# Reading a minibinder's interface with SepF, edit by edit

The starting design is a 94-residue minibinder that rests its third and fourth helices, and the loop just before the third, against a mostly helical face of its target. That target is the cell division inhibitor SepF from Lentzea flaviverrucosa, possibly just one domain of it. All structures and binding changes described here are computed by a model, and none is measured.

Target sequence: MRLDDTAKFQPTAYRDLRSLGETYRDGQPVLLDLTDTSDADAKRFVDVSAGLVFHARGSMDKVSSRVFILTPPLKNPKQRDLG

Starting binder sequence: SRRKLKKAYRYARRVLKRVKKGEEVEEDIKRLIRMLKEVFAPELIRIIIRLFRPALAQRGEKAKQKRLLNLVSLILFVMRMRGVGPEDEEEENN

Folding the sequences together gives this model.
Amino acid sequence: MRLDDTAKFQPTAYRDLRSLGETYRDGQPVLLDLTDTSDADAKRFVDVSAGLVFHARGSMDKVSSRVFILTPPLKNPKQRDLG
Amino acid sequence: SRRKLKKAYRYARRVLKRVKKGEEVEEDIKRLIRMLKEVFAPELIRIIIRLFRPALAQRGEKAKQKRLLNLVSLILFVMRMRGVGPEDEEEENN
């Protein structure tokens, strides 16, 4: 199992968070890199991303002041597979 | 500012404790939202208000408490991602 399966996102506009959300909902961990983002936009992107993670019941970890790892929750595929 | 964010964090922790006790916190959360308007993105404030208004109308004390607990938990989660959490309780610097 490779530890490098994380999808890396460097959003420059609010619309880029839609693609991040789709990737995250598909079960992929996301590295959110805001180093090229203004202070105002970075705070906005953090607020929105944290809301996404909270709704999905995943986790979000701050690696540095402008870099975060968003980890999806465990999926429960066993009940679907039994059907 | 970071000072306003830390002040709101401490207040939110107090509200969380009261919600867990089943105390009435509607006015406390209104005050918290006013504080958060100074520090959170407008998109998040809109979500918080959309969660708060139905919680006020919720019938059944346990269901209302659950909704309010969820709301305060969301607020605290976002604050942690903004860099404010238990570690900042040691720094009582003004």

One end of the site is charged. Binder A41, in the loop, lies against target R44 and D47 and makes a backbone hydrogen bond to D47. On helix 3, binder E43 forms a salt bridge with target R44, and binder L44 touches target D47. From helix 4, binder R82 forms a salt bridge with D47 while lying along target V46 and the like-charged K43.

The rest is largely hydrophobic and meets helix 4. Binder S73 and L74 touch target F54, and binder F77 covers target A50, V53 and F54. Binder V78 meets target D47 and A50, while binder M81 reaches target A50 and M60.

Each mutant carries one binder edit and is compared with the baseline, the best design up to that point, which is initially the starting design.

## F77Y

What happens when F77, on helix 4, gains a hydroxyl group?

The edit is predicted to be strongly deleterious, and the baseline stays. F77 lies against target A50, V53 and F54, whereas the tyrosine mutant cannot be placed on the target with confidence. These nonpolar side chains offer a hydroxyl no hydrogen bond, so the cost may come from crowding or from burying a polar group.

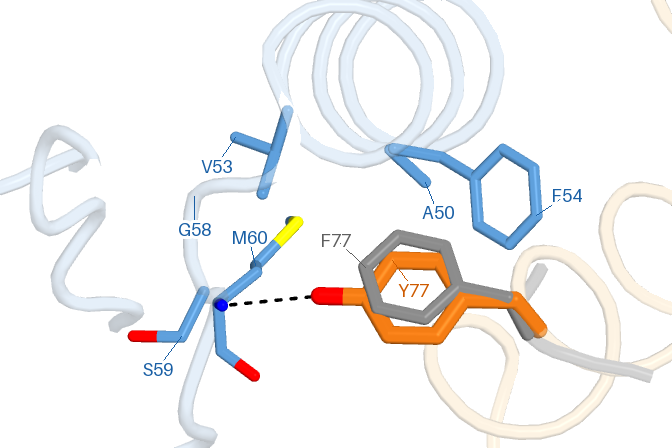
F77Y near target A50, V53, F54 and M60, with the old side chain in gray, the new one in orange and target residues in blue. Throughout, dashed lines are the polar contacts of just the one model drawn; the discussion ignores those that don't recur across predictions.

## L74I

How does the design respond when L74, also on helix 4, becomes its isomer isoleucine?

The modelled interaction gets much weaker, so leucine stays. L74 touches target F54, but with I74 no reliable binding arrangement emerges. Isoleucine is just as hydrophobic, which points to shape: branching next to the backbone may suit the helix less well or hold the side chain poorly for meeting F54.

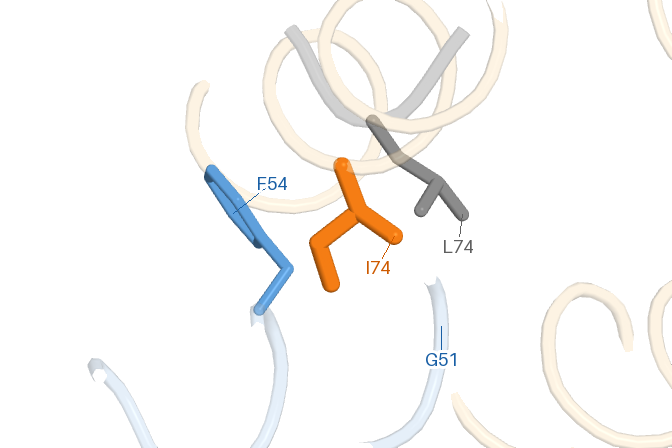
L74I with target G51 and F54.

## A41S

What does serine do in place of the loop residue A41?

It is predicted to be deleterious and is not kept. S41 retains alanine's contacts with target R44 and D47, including the backbone hydrogen bond, and adds a side-chain hydrogen bond to D47. The contacts alone do not explain the decline. Possibly the new bond fails to repay the cost of stripping water from the polar groups.

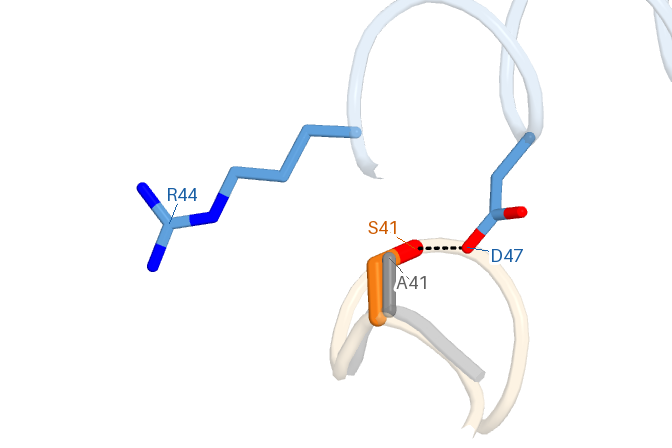
A41S with target R44 and D47.

## E43D

What follows from shortening E43, on helix 3, to aspartate?

A much weaker interaction is predicted, leaving the baseline unchanged. Glutamate forms a salt bridge with target R44, while the aspartate mutant has no dependable position on the target. Both are negative, so charge alone seems insufficient. The longer side chain may be needed to reach the arginine.

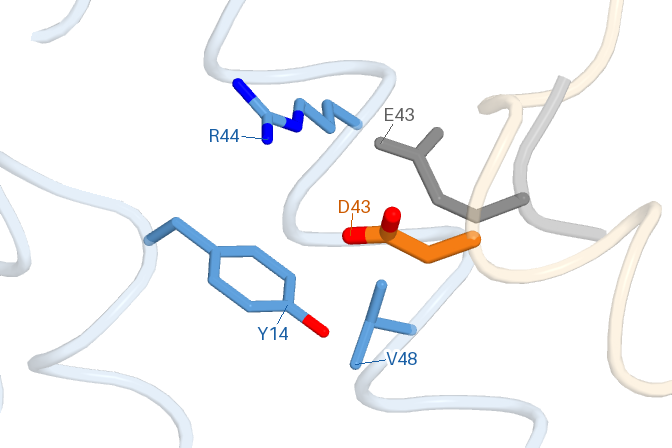
E43D with target Y14, R44 and V48.

## R82H

How does histidine fare in place of R82 on helix 4?

This edit is predicted to be highly deleterious and is dropped. Arginine lies along target K43 and V46 and pairs with D47, but the model cannot settle on a complex for H82. Histidine is shorter and mostly uncharged. Losing the salt bridge probably outweighs any relief from repulsion by K43.

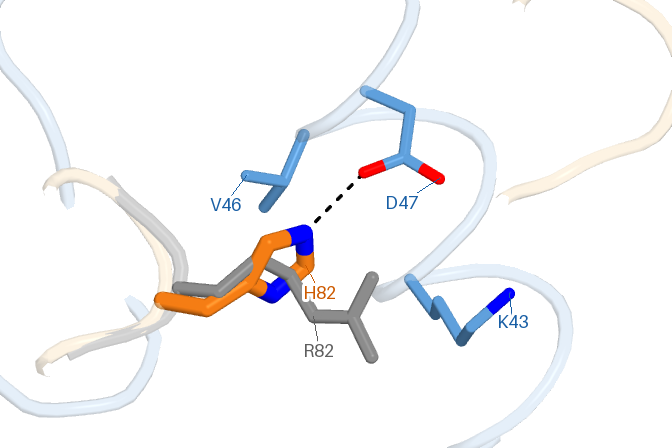
R82H with target K43, V46 and D47.

## E43L

What if binder position 43 carries a hydrophobic leucine?

The modelled interaction weakens sharply, and E43 remains. Leucine cannot reproduce glutamate's salt bridge with target R44, and the mutant's placement is uncertain. Nonpolar surface appears to be a poor substitute for an acid beside this arginine.

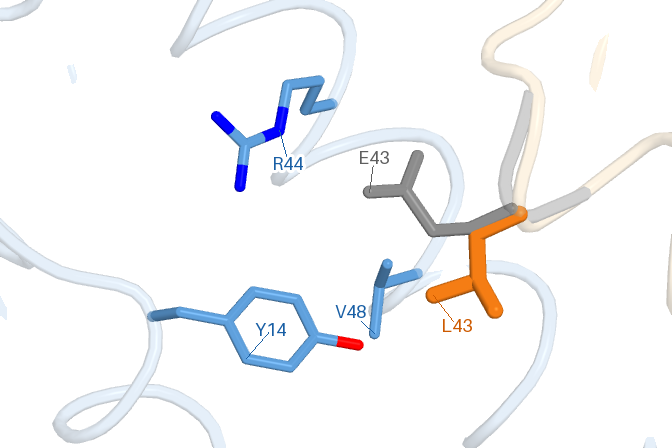
E43L with target Y14, R44 and V48.

## E43R

What is the effect of reversing the charge at binder position 43?

The reversal is predicted to be strongly deleterious, so it is not carried forward. The baseline's salt bridge with target R44 gives way to a mutant with no trustworthy bound structure. Repulsion between arginines is plausible, although aspartate and leucine show that a large loss here does not require it.

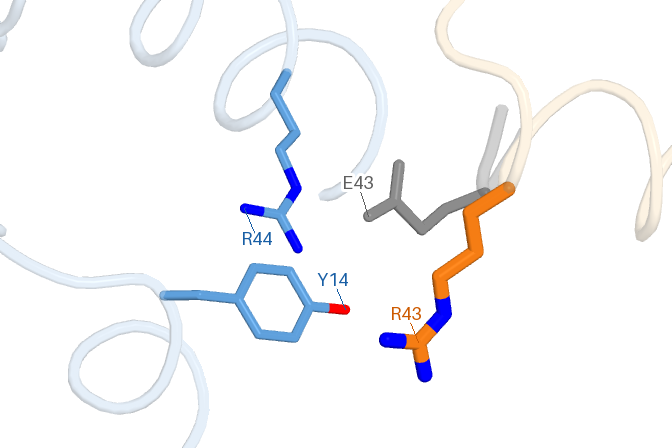
E43R, laid onto the baseline's pose, with target Y14 and R44.

## A41M

How does the loop take a methionine at position 41?

The predicted interaction becomes far weaker, and alanine stays. A41 sits against target R44 and D47, close enough for its backbone to bond to D47, whereas the M41 mutant finds no convincing fit. A long side chain may not have room where the loop approaches the target so closely.

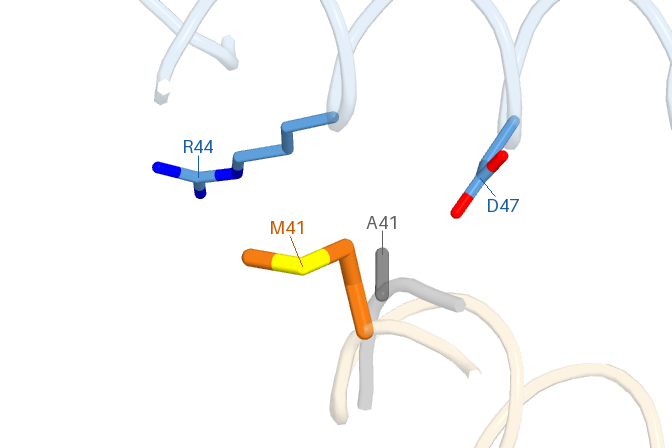
A41M with target R44 and D47.

## L44K

What happens when binder L44, on helix 3, becomes lysine?

The edit is predicted to be severely deleterious and is discarded. L44 touches target D47, so lysine might seem a natural partner, yet the model gives no reliable complex. D47 already engages binder A41 and R82, and leucine may provide a nonpolar wall around those bonds that a charged side chain cannot.

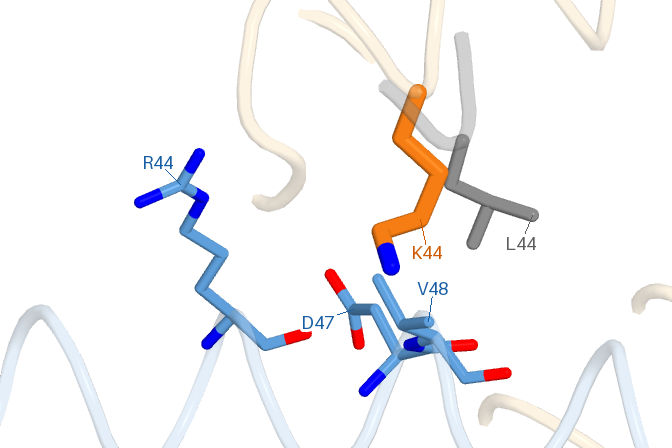
L44K, laid onto the baseline's pose, with target R44, D47 and V48.

## L74F

What happens when L74 becomes phenylalanine?

The modelled interaction gets stronger, and this mutant becomes the baseline. Leucine touches only target F54, while F74 spans both F54 and A50. Elsewhere, binder M81 gains a backbone hydrogen bond to K62, on a target strand. The ring probably fills this hydrophobic patch more fully and helps seat helix 4. Together with L74I, this suggests that reach and shape matter here beyond hydrophobicity.

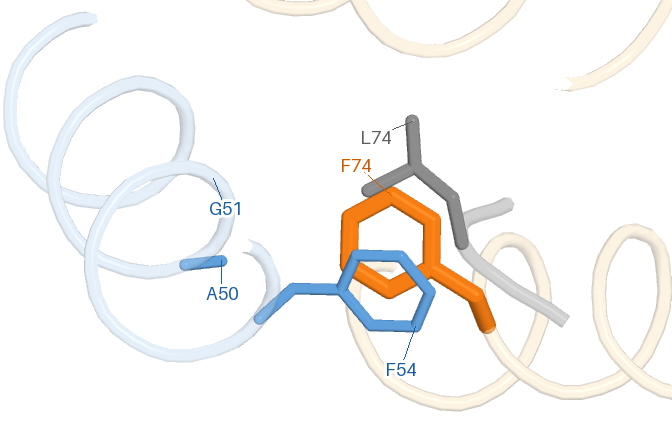
L74F with target A50, G51 and F54.

## E43F

With F74 in place, how does phenylalanine fare at binder position 43?

It is predicted to be strongly deleterious, so the baseline keeps E43. In this baseline, glutamate touches target Y14 and V48, hydrogen-bonds to Y14 and forms its salt bridge with R44. F43 touches target D47 and V48 but makes neither polar interaction.

The losses spread. Binder A41 leaves target R44, binder F74 leaves target A50, and binder M81 gives up its hydrogen bond to target K62. Glutamate therefore seems to help position the whole binder, consistent with the other edits at this site.

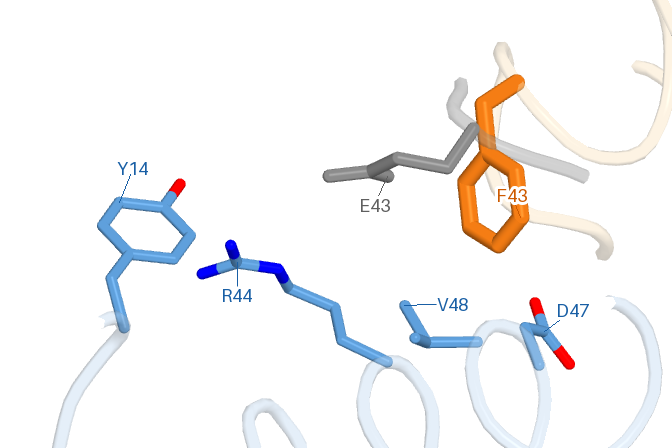
E43F with target Y14, R44, D47 and V48.

## L51Y

What comes of replacing L51, on helix 3, with tyrosine?

This edit is predicted to be beneficial, and it joins F74 in the new baseline. Both leucine and tyrosine touch target F54, so no new partner accounts for the gain. Tyrosine may fit that spot differently, or its polar tip may suit the surroundings better, but the contacts leave the cause open.

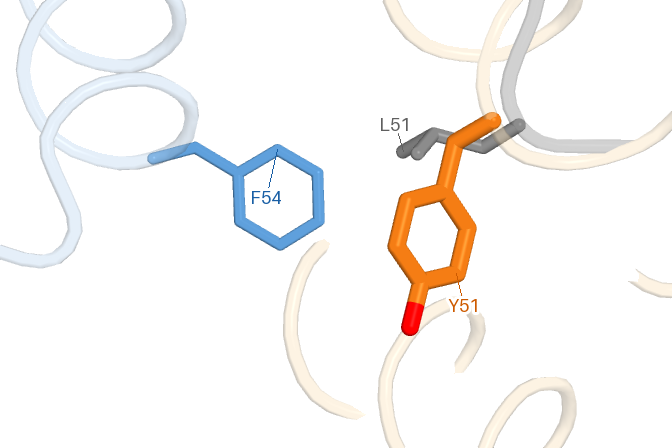
L51Y with target F54.

## R2Y

What does tyrosine do in place of R2, in the loop at the binder's N-terminus?

The edit is predicted to be neutral, and the baseline keeps arginine. Neither side chain maintains contact with the target, which probably explains the indifference. Binder F40 does pick up a contact with target D47, without an appreciable benefit.

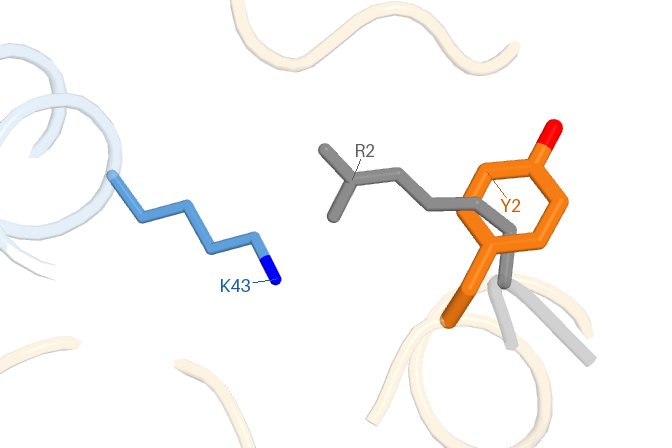
R2Y with target K43.

## R82Q

How does glutamine perform at binder position 82?

The modelled interaction is much weaker, and R82 is retained. Arginine still rests along target K43 and V46 and forms a salt bridge with D47, while the glutamine mutant's position cannot be established. Glutamine can donate hydrogen bonds but is shorter and uncharged. As with histidine, the likely shortfall is a positive charge that reaches D47.

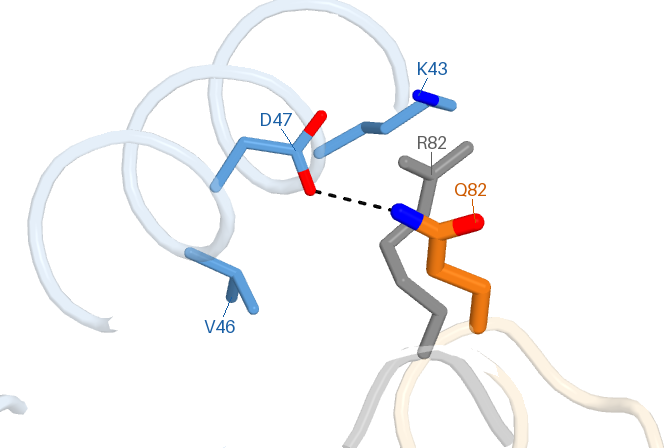
R82Q with target K43, V46 and D47.

## A41G

What happens when A41 loses its methyl group?

Glycine is predicted to be highly deleterious and is not adopted. Alanine touches target R44 and D47 and makes its backbone hydrogen bond, but the G41 mutant yields no credible complex. Glycine has the backbone atoms for that bond, so lost packing or a floppier loop may be responsible. With serine and methionine also disfavored, alanine seems to balance small size, nonpolar character and backbone restraint.

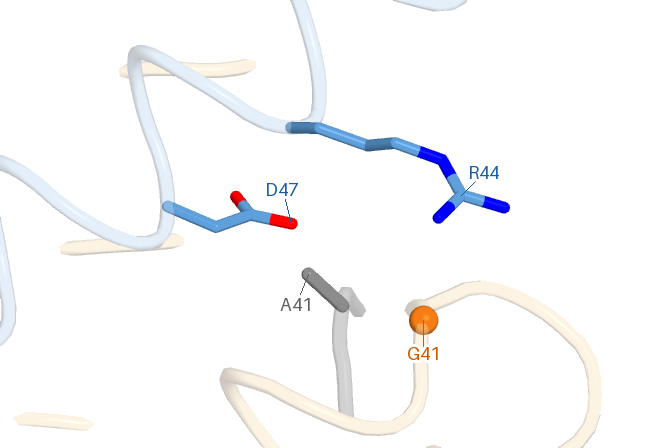
A41G with target R44 and D47.

## Y51E

What is the effect of swapping binder Y51 for glutamate?

The predicted interaction is essentially unchanged, so tyrosine stays in the baseline. E51 touches target F54 just as Y51 does. Because glutamate does about as well, the earlier gain over leucine is hard to credit to aromatic stacking. Both side chains combine a carbon stem with a polar end, which may be what suits this position.

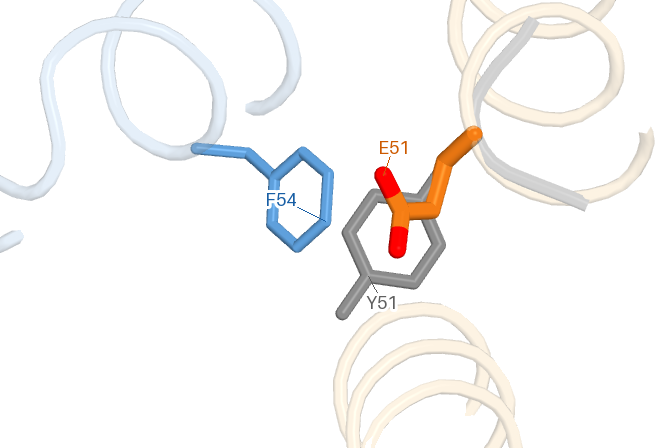
Y51E with target F54.

## R2K

How does the design respond to lysine at binder position 2?

This edit is predicted to be neutral and is not carried forward. Like arginine, lysine has no lasting contact with the target. Keeping the charge here and removing it with tyrosine give similar outcomes, suggesting that this position contributes little to the interface.

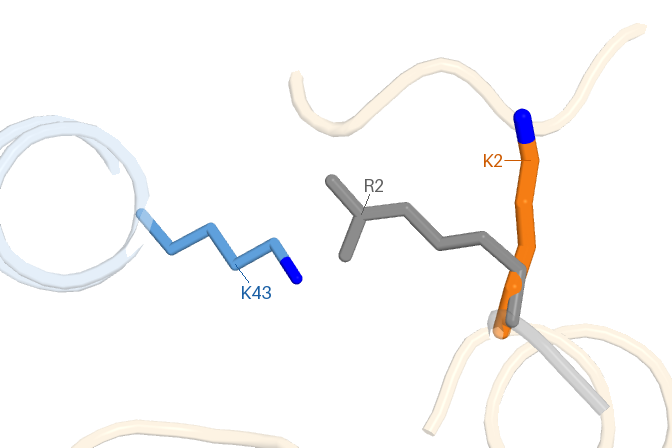
R2K with target K43.

## The resulting design

The best design overall carries L74F and L51Y. Its modelled interaction is far stronger than that of the starting design, and its interface is predicted with confidence.

Final binder sequence: SRRKLKKAYRYARRVLKRVKKGEEVEEDIKRLIRMLKEVFAPELIRIIIRYFRPALAQRGEKAKQKRLLNLVSFILFVMRMRGVGPEDEEEENN

Binder I47, Y51 and F74 gather around target F54, with I47 also touching target G51. Binder F74 and V78 cover target A50. Binder F77 now meets target M60, and binder M81 lies against the strand residues M60, K62 and F68.

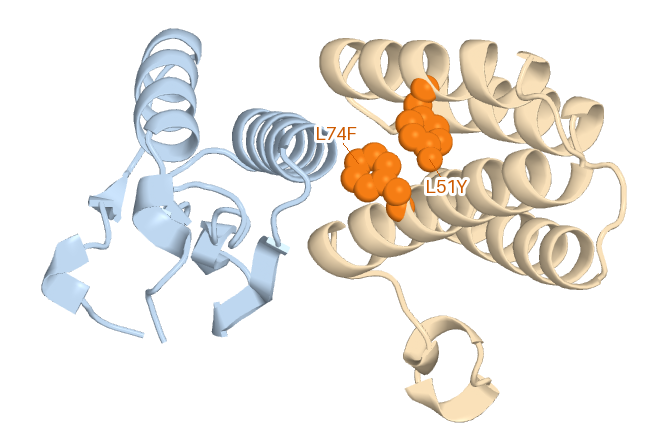
The final complex, with the target in pale blue, the binder in pale orange and the side chains that differ from the start as orange spheres.

## What this target wants from a binder

At the charged end, the predictions favor a closely matched set of side chains. Binder position 43 calls for glutamate, which pairs with target R44 and lies against Y14 and V48. Position 82 calls for arginine, which reaches target D47. Alanine at binder position 41 holds the loop's backbone against that same aspartate, with leucine at binder position 44 alongside.

Over target A50, F54 and M60, the predictions favor hydrophobic side chains of the right shape, notably phenylalanine at binder positions 74 and 77. Binder I47, V78 and M81 also contribute contacts, although no edit tests them. Binder position 51 accepts tyrosine or glutamate, and position 2 tolerates both replacements tried.

The predictions argue against shortening, neutralizing or reversing either of the binder's salt-bridging side chains. They also disfavor serine, methionine or glycine at binder position 41, lysine at 44, isoleucine at 74 and tyrosine at 77. An extra hydrogen bond or a seemingly conservative swap is no assurance of a stronger predicted interaction with this target.